Client: The target is an archaeal S-adenosylmethionine decarboxylase proenzyme: MPKEETKKYPLIKPIKVNELLVDLYHCQADLNNETALLTLVTEAAKKAGAHVLQASVHRFSPMGCSVVVILKETHISIHTWPEFGFAALDIFLCGESLDPYVAWNHIKEALKPETFEIKELPREIK

The starting minibinder is: NREVERYIREMRRLAKKTVRALKAGDEEAFERYVRAFYKTALKAIAAARKAGDKEGLATIRKLQRQMFIENEEIREAMAQ

A model of the two together, with the target as the first chain:
Amino acid sequence: MPKEETKKYPLIKPIKVNELLVDLYHCQADLNNETALLTLVTEAAKKAGAHVLQASVHRFSPMGCSVVVILKETHISIHTWPEFGFAALDIFLCGESLDPYVAWNHIKEALKPETFEIKELPREIK
Amino acid sequence: NREVERYIREMRRLAKKTVRALKAGDEEAFERYVRAFYKTALKAIAAARKAGDKEGLATIRKLQRQMFIENEEIREAMAQ
Repeated sequence: MPKEETKKYPLIKPIKVNELLVDLYHCQADLNNETALLTLVTEAAKKAGAHVLQASVHRFSPMGCSVVVILKETHISIHTWPEFGFAALDIFLCGESLDPYVAWNHIKEALKPETFEIKELPREIK
Repeated sequence: NREVERYIREMRRLAKKTVRALKAGDEEAFERYVRAFYKTALKAIAAARKAGDKEGLATIRKLQRQMFIENEEIREAMAQ
């Protein structure tokens, strides 16, 4: 009976998260204000139930910003090209109880893109 | 639309200033004129949308791309 050894403790279920990659096109907001972008990203993270640990901001010359916020639940980042009204947003919230769309909706309402594209990237922590 | 055309003229004026500042190595002036150009573009886009001026909107976005590309070409040429 080769299958008796297959009795197991409950398997550790892999943690499944969806990382959102969002391209925002022709944003109507000013994408060159790094302080406003930092506030926006940290508030979006908090609204989604995440906990901010550290933030990094870089202002490019002549235009553009990078904001990376490290969370207990991984990160949110945004990179802007005000020259095109373009922003690249990455929302990675580790935890099935955290809804990355809450953070996305907050950012969308603030930046007012004309169009956007969302790519969900499944990740398994196992 | 007349308001959109006025913004486009200002954008073209500022683009010339960015080229002059970039060629002169005046980074502060270059950054100032680039910021003014894109702030004017935001206003121009808002005006074009309000007026339903689709051709004006397309022109504004073309100028934004051309400004970016020209500045990069100048930087590459000056680095040689």

Consultant: Every structure and binding outcome here comes from computation rather than experiment.

Client: Does E10R with I69H and E72P make a tighter or looser binder than the start?

Consultant: Much tighter, by prediction, so this becomes the parent. On binder helix 3, H69 rests against target F84, where I69 had no steady contact. Binder Y38 gains a hydrogen bond to the target's L31 backbone, and binder F68 trades target F84 for M63. Positions 10 and 72 make no lasting contact, but no substitution can be credited alone.

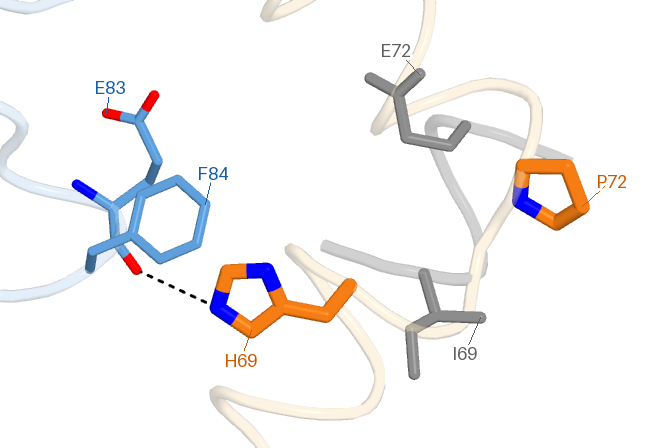
I69H and E72P with target E83 and F84; old side chains are gray, new ones orange and target residues blue. Only one of the repeated predictions is pictured each time, with dashes for its possible hydrogen bonds; the text follows the consensus of the predictions, so the two can differ.

Client: How does binding shift, if at all, with A41M and H69I?

Consultant: Predicted binding falls sharply, with no reliable pose. The variant removes the histidine that meets target F84 and enlarges a helix 2 residue that had no steady contact. Either could be responsible.

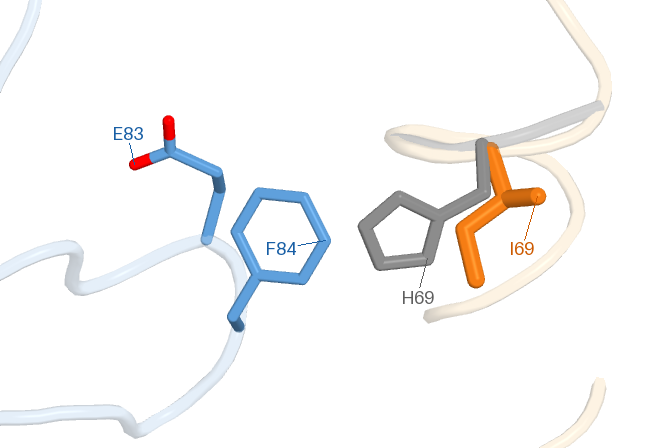
H69I with target E83 and F84.

Client: Should R35M with L42I bind worse than the parent?

Consultant: Yes, far worse in the model, which cannot place it confidently. On binder helix 2, R35 hydrogen-bonds to the target's P62 backbone, something methionine's side chain cannot do. Binder L42 lies against target D30, and isoleucine's branching may fit poorly there.

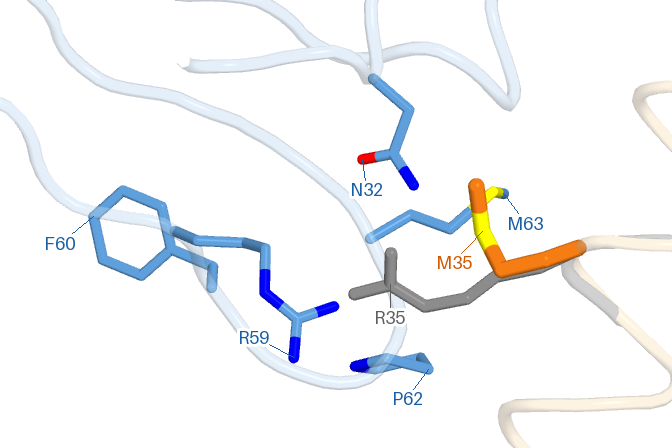
R35M with target N32, R59, F60, P62 and M63.

Client: Could E31H and R61M give a tighter hold?

Consultant: No, a much looser hold is expected, with no dependable pose. Both remove salt bridges: binder E31 pairs with target R59, and binder R61 with target E114. E31 also hydrogen-bonds to target S61. This round cannot separate the losses.

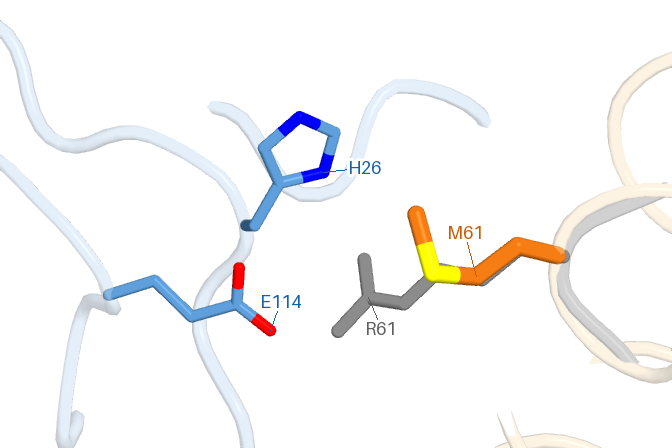
R61M with target H26 and E114.

Client: Do Y38N, L42Q and M78L hurt binding?

Consultant: Yes, badly, by prediction, and no convincing complex forms. Besides its hydrogen bond, binder Y38 on helix 2 contacts target N32, M63 and P82, a span asparagine probably cannot cover. The other substitutions alter the binder's contact with target D30 and its helix 4 packing against target P62, M63 and E83.

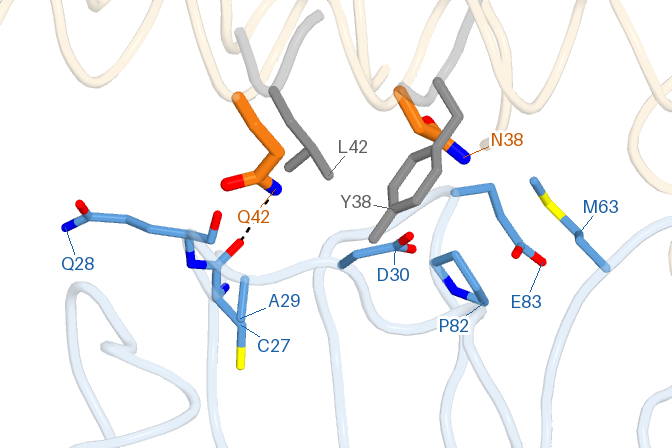
Y38N and L42Q with target C27, Q28, A29, D30, M63, P82 and E83.

Client: Is E31I with Y38F a gain or a loss?

Consultant: Seemingly a large loss, as the computed pose becomes unreliable. Phenylalanine keeps the ring but lacks the hydroxyl that can bond to the target's L31 backbone. Isoleucine cannot pair with target R59, so two polar anchors go at once.

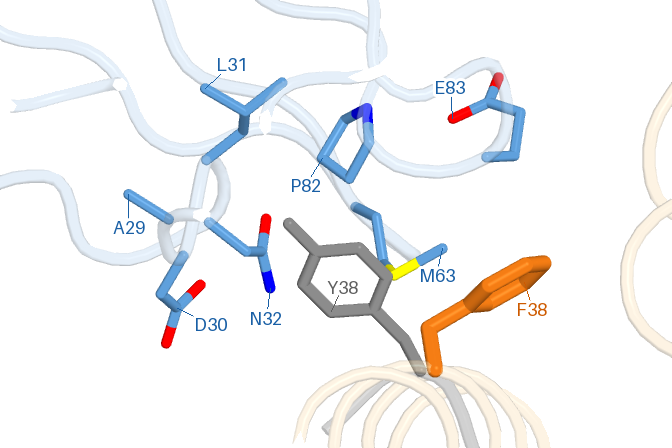
Y38F with target A29, D30, L31, N32, M63, P82 and E83.

Client: Is the I45R, H69M and M78L variant tighter or looser?

Consultant: Looser, in the model. Binder R45 on helix 2 grazes target C27 and Q28. M69 still meets target F84, but L78 misses target M63, perhaps because leucine has less reach. Binder R35 also loses target M63, and binder R49 its salt bridge to target E114.

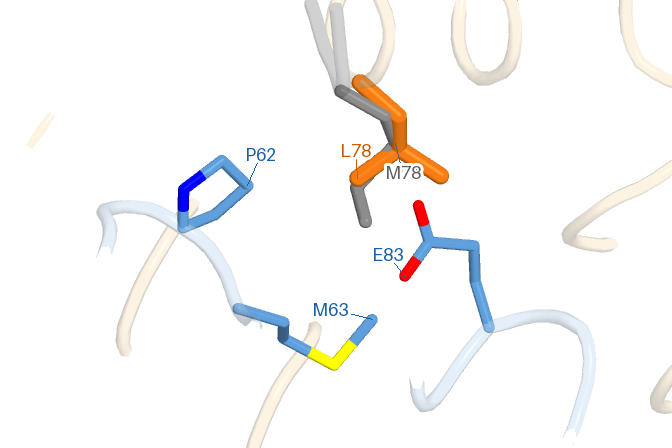
M78L with target P62, M63 and E83.

Client: Which way does binding move with Y38L and A77V?

Consultant: Steeply downward, by prediction, with no trustworthy pose. Leucine offers neither tyrosine's flat ring nor its hydroxyl, which again suggests that binder Y38 matters. Still, binder A77 only brushes target P62, and valine might crowd it.

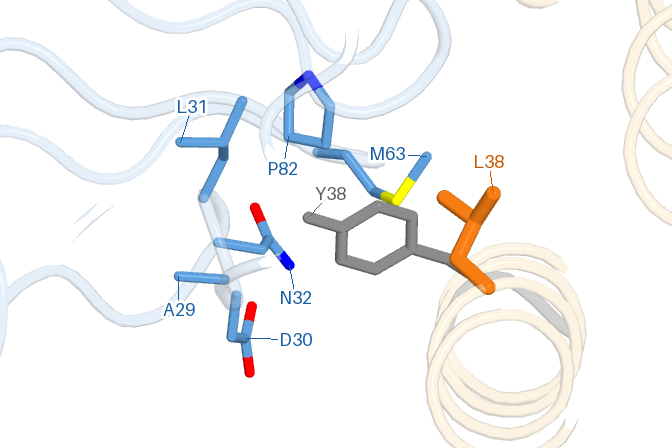
Y38L with target A29, D30, L31, N32, M63 and P82.

Client: Should V34G, R35H and H69F bind worse than the parent?

Consultant: Yes, worse is the prediction. Binder H35 keeps the bond to the target's P62 backbone and adds one to target N32, while F69 still meets target F84. But glycine gives up valine's packing on target P62 and may destabilize helix 2, plausibly outweighing the new bond.

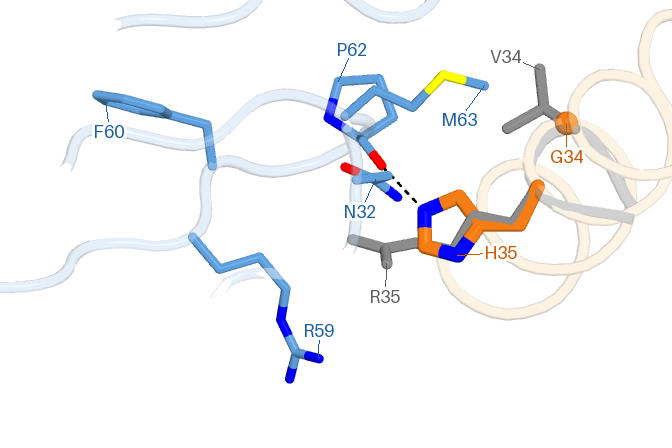
R35H and V34G with target N32, R59, F60, P62 and M63.

Client: Could F30R, L42R and F68Y tighten the hold?

Consultant: No, the modelled hold is far looser, without a credible pose. Charged side chains replace binder F30, against target P62, and binder L42, against target D30. Arginine might seem a natural partner for aspartate, but no benefit shows in this combination. Y68 also adds a hydroxyl where the binder meets target M63 and E83.

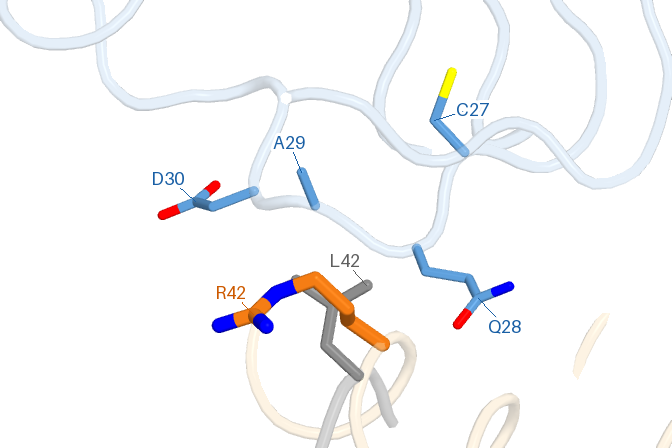
L42R with target C27, Q28, A29 and D30.

Client: Do A15M and I45R hurt binding?

Consultant: No, they are predicted to help, and this becomes the parent. M15 on binder helix 1 has no steady target contact, and R45, like I45, contributes little, just skimming target C27. Binder V34 regains target M63, while binder R35 and R49 lose the same contacts as in round seven. The contacts leave the gain unexplained, but I45R alone seems unlikely to have caused that earlier decline.

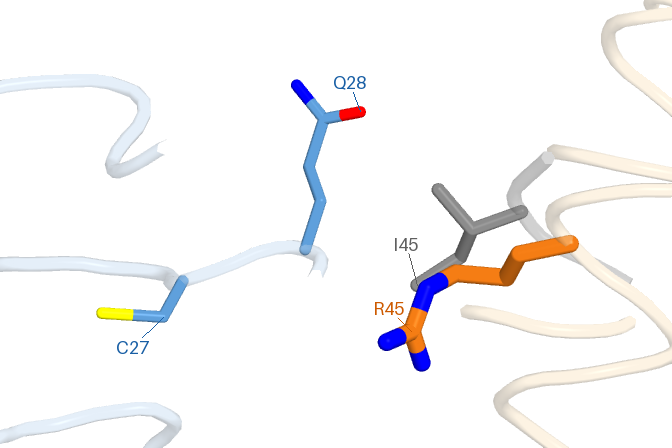
I45R with target C27 and Q28.

Client: Is R61T with I74V a gain or a loss?

Consultant: A computed gain, so both carry forward. Binder position 61, on helix 3, gives up its salt bridge to target E114, and position 74 has no steady contact before or after. Nothing there explains the improvement, but the bridge appears dispensable, pointing suspicion at E31H in round four.

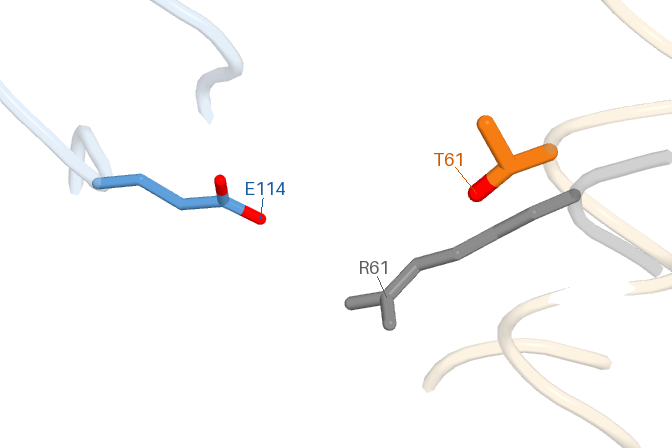
R61T with target E114.

Client: Does E31K with F68V bind more tightly or more loosely?

Consultant: Far more loosely, by prediction. Binder K31 still touches target P62 but loses the bonds to target R59 and S61, bringing a positive charge near that arginine. The smaller V68 meets target E83 and F84 but leaves M63, and binder H69 loses its contacts with target E83. New salt bridges from binder R45 and R49 to target E114 do not compensate.

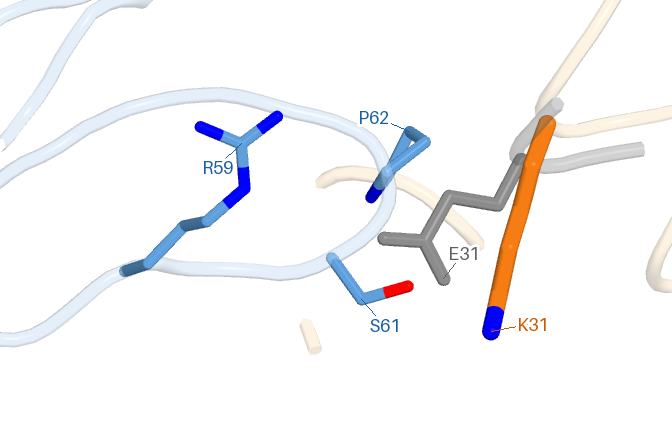
E31K with target R59, S61 and P62.

Client: How does binding shift with E31Q, L42F and F68K?

Consultant: Far downward in the model, leaving no secure pose. Glutamine keeps glutamate's shape without the charge that suits target R59. F42 adds bulk beside target D30, and K68 replaces a ring against target M63 with a charged chain. Any could contribute.

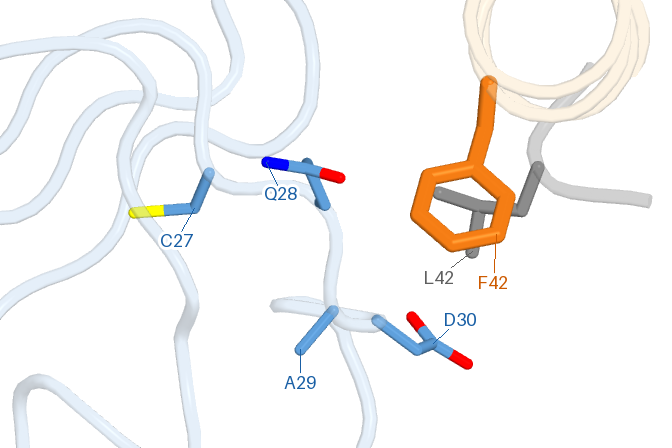
L42F with target C27, Q28, A29 and D30.

Client: Should E31I, K39D and Q80I bind worse than the parent?

Consultant: Yes, worse binding is expected. Binder I31 keeps only the contact with target P62. Binder K39 just reached target D30, and D39 now sets a like charge beside it. I80 loses a faint contact with target S61. Since E31I retains a pose here, Y38F probably contributed to round six's collapse.

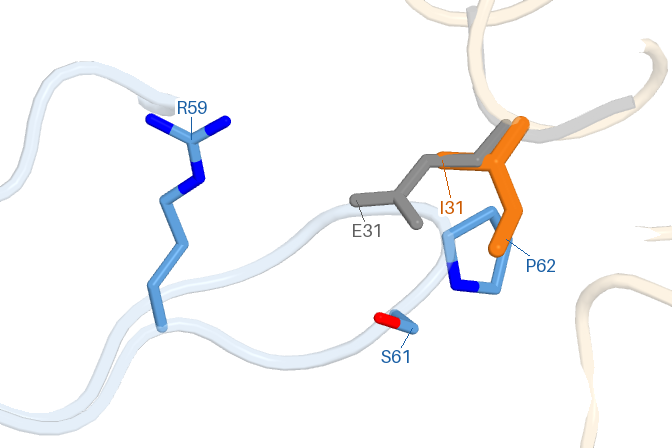
E31I with target R59, S61 and P62.

Client: Could R35K and F68P strengthen the hold?

Consultant: No, the predicted hold is much weaker, with no reliable placement. In the parent, binder R35 bonds to the target's F60 and P62 backbone, a span lysine may not bridge. Proline removes the ring against target M63 and E83 and probably distorts helix 3.

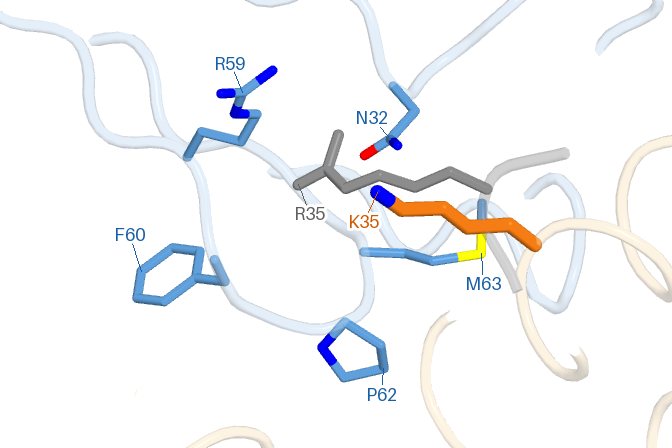
R35K with target N32, R59, F60, P62 and M63.

Client: Which design is best overall?

Consultant: The round twelve design, carrying E10R, A15M, I45R, R61T, I69H, E72P and I74V. It has a confident modelled interface and is predicted to bind far better than the start. Its sequence is: NREVERYIRRMRRLMKKTVRALKAGDEEAFERYVRAFYKTALKARAAARKAGDKEGLATITKLQRQMFHENPEVREAMAQ

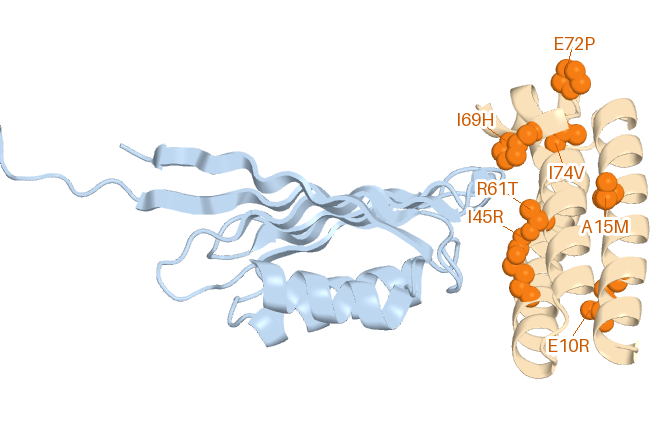
The whole final complex, with the target pale blue, the binder pale orange and side chains changed from the start as orange spheres.

Client: What does this target want from a binder?

Consultant: The predictions favor hydrophobic cover over the target's P62 and M63 loop, supplied by binder F30, V34, F68 and M78, with polar anchors around it. On the binder, they favor glutamate at 31 for target R59 and S61, arginine at 35 for the target's F60 and P62 backbone, and tyrosine at 38 for its A29 and L31 backbone. Leucine at 42 suits the contact with target D30, and histidine at 69 both rests on target F84 and bonds to the backbone of E83.

They disfavor removing the acid at 31, swapping out the residues at 38, 42 or 68, putting glycine at 34, or adding an acid beside target D30. Salt bridges to target E114 look optional. Because the substitutions always come in groups, each preference remains an inference.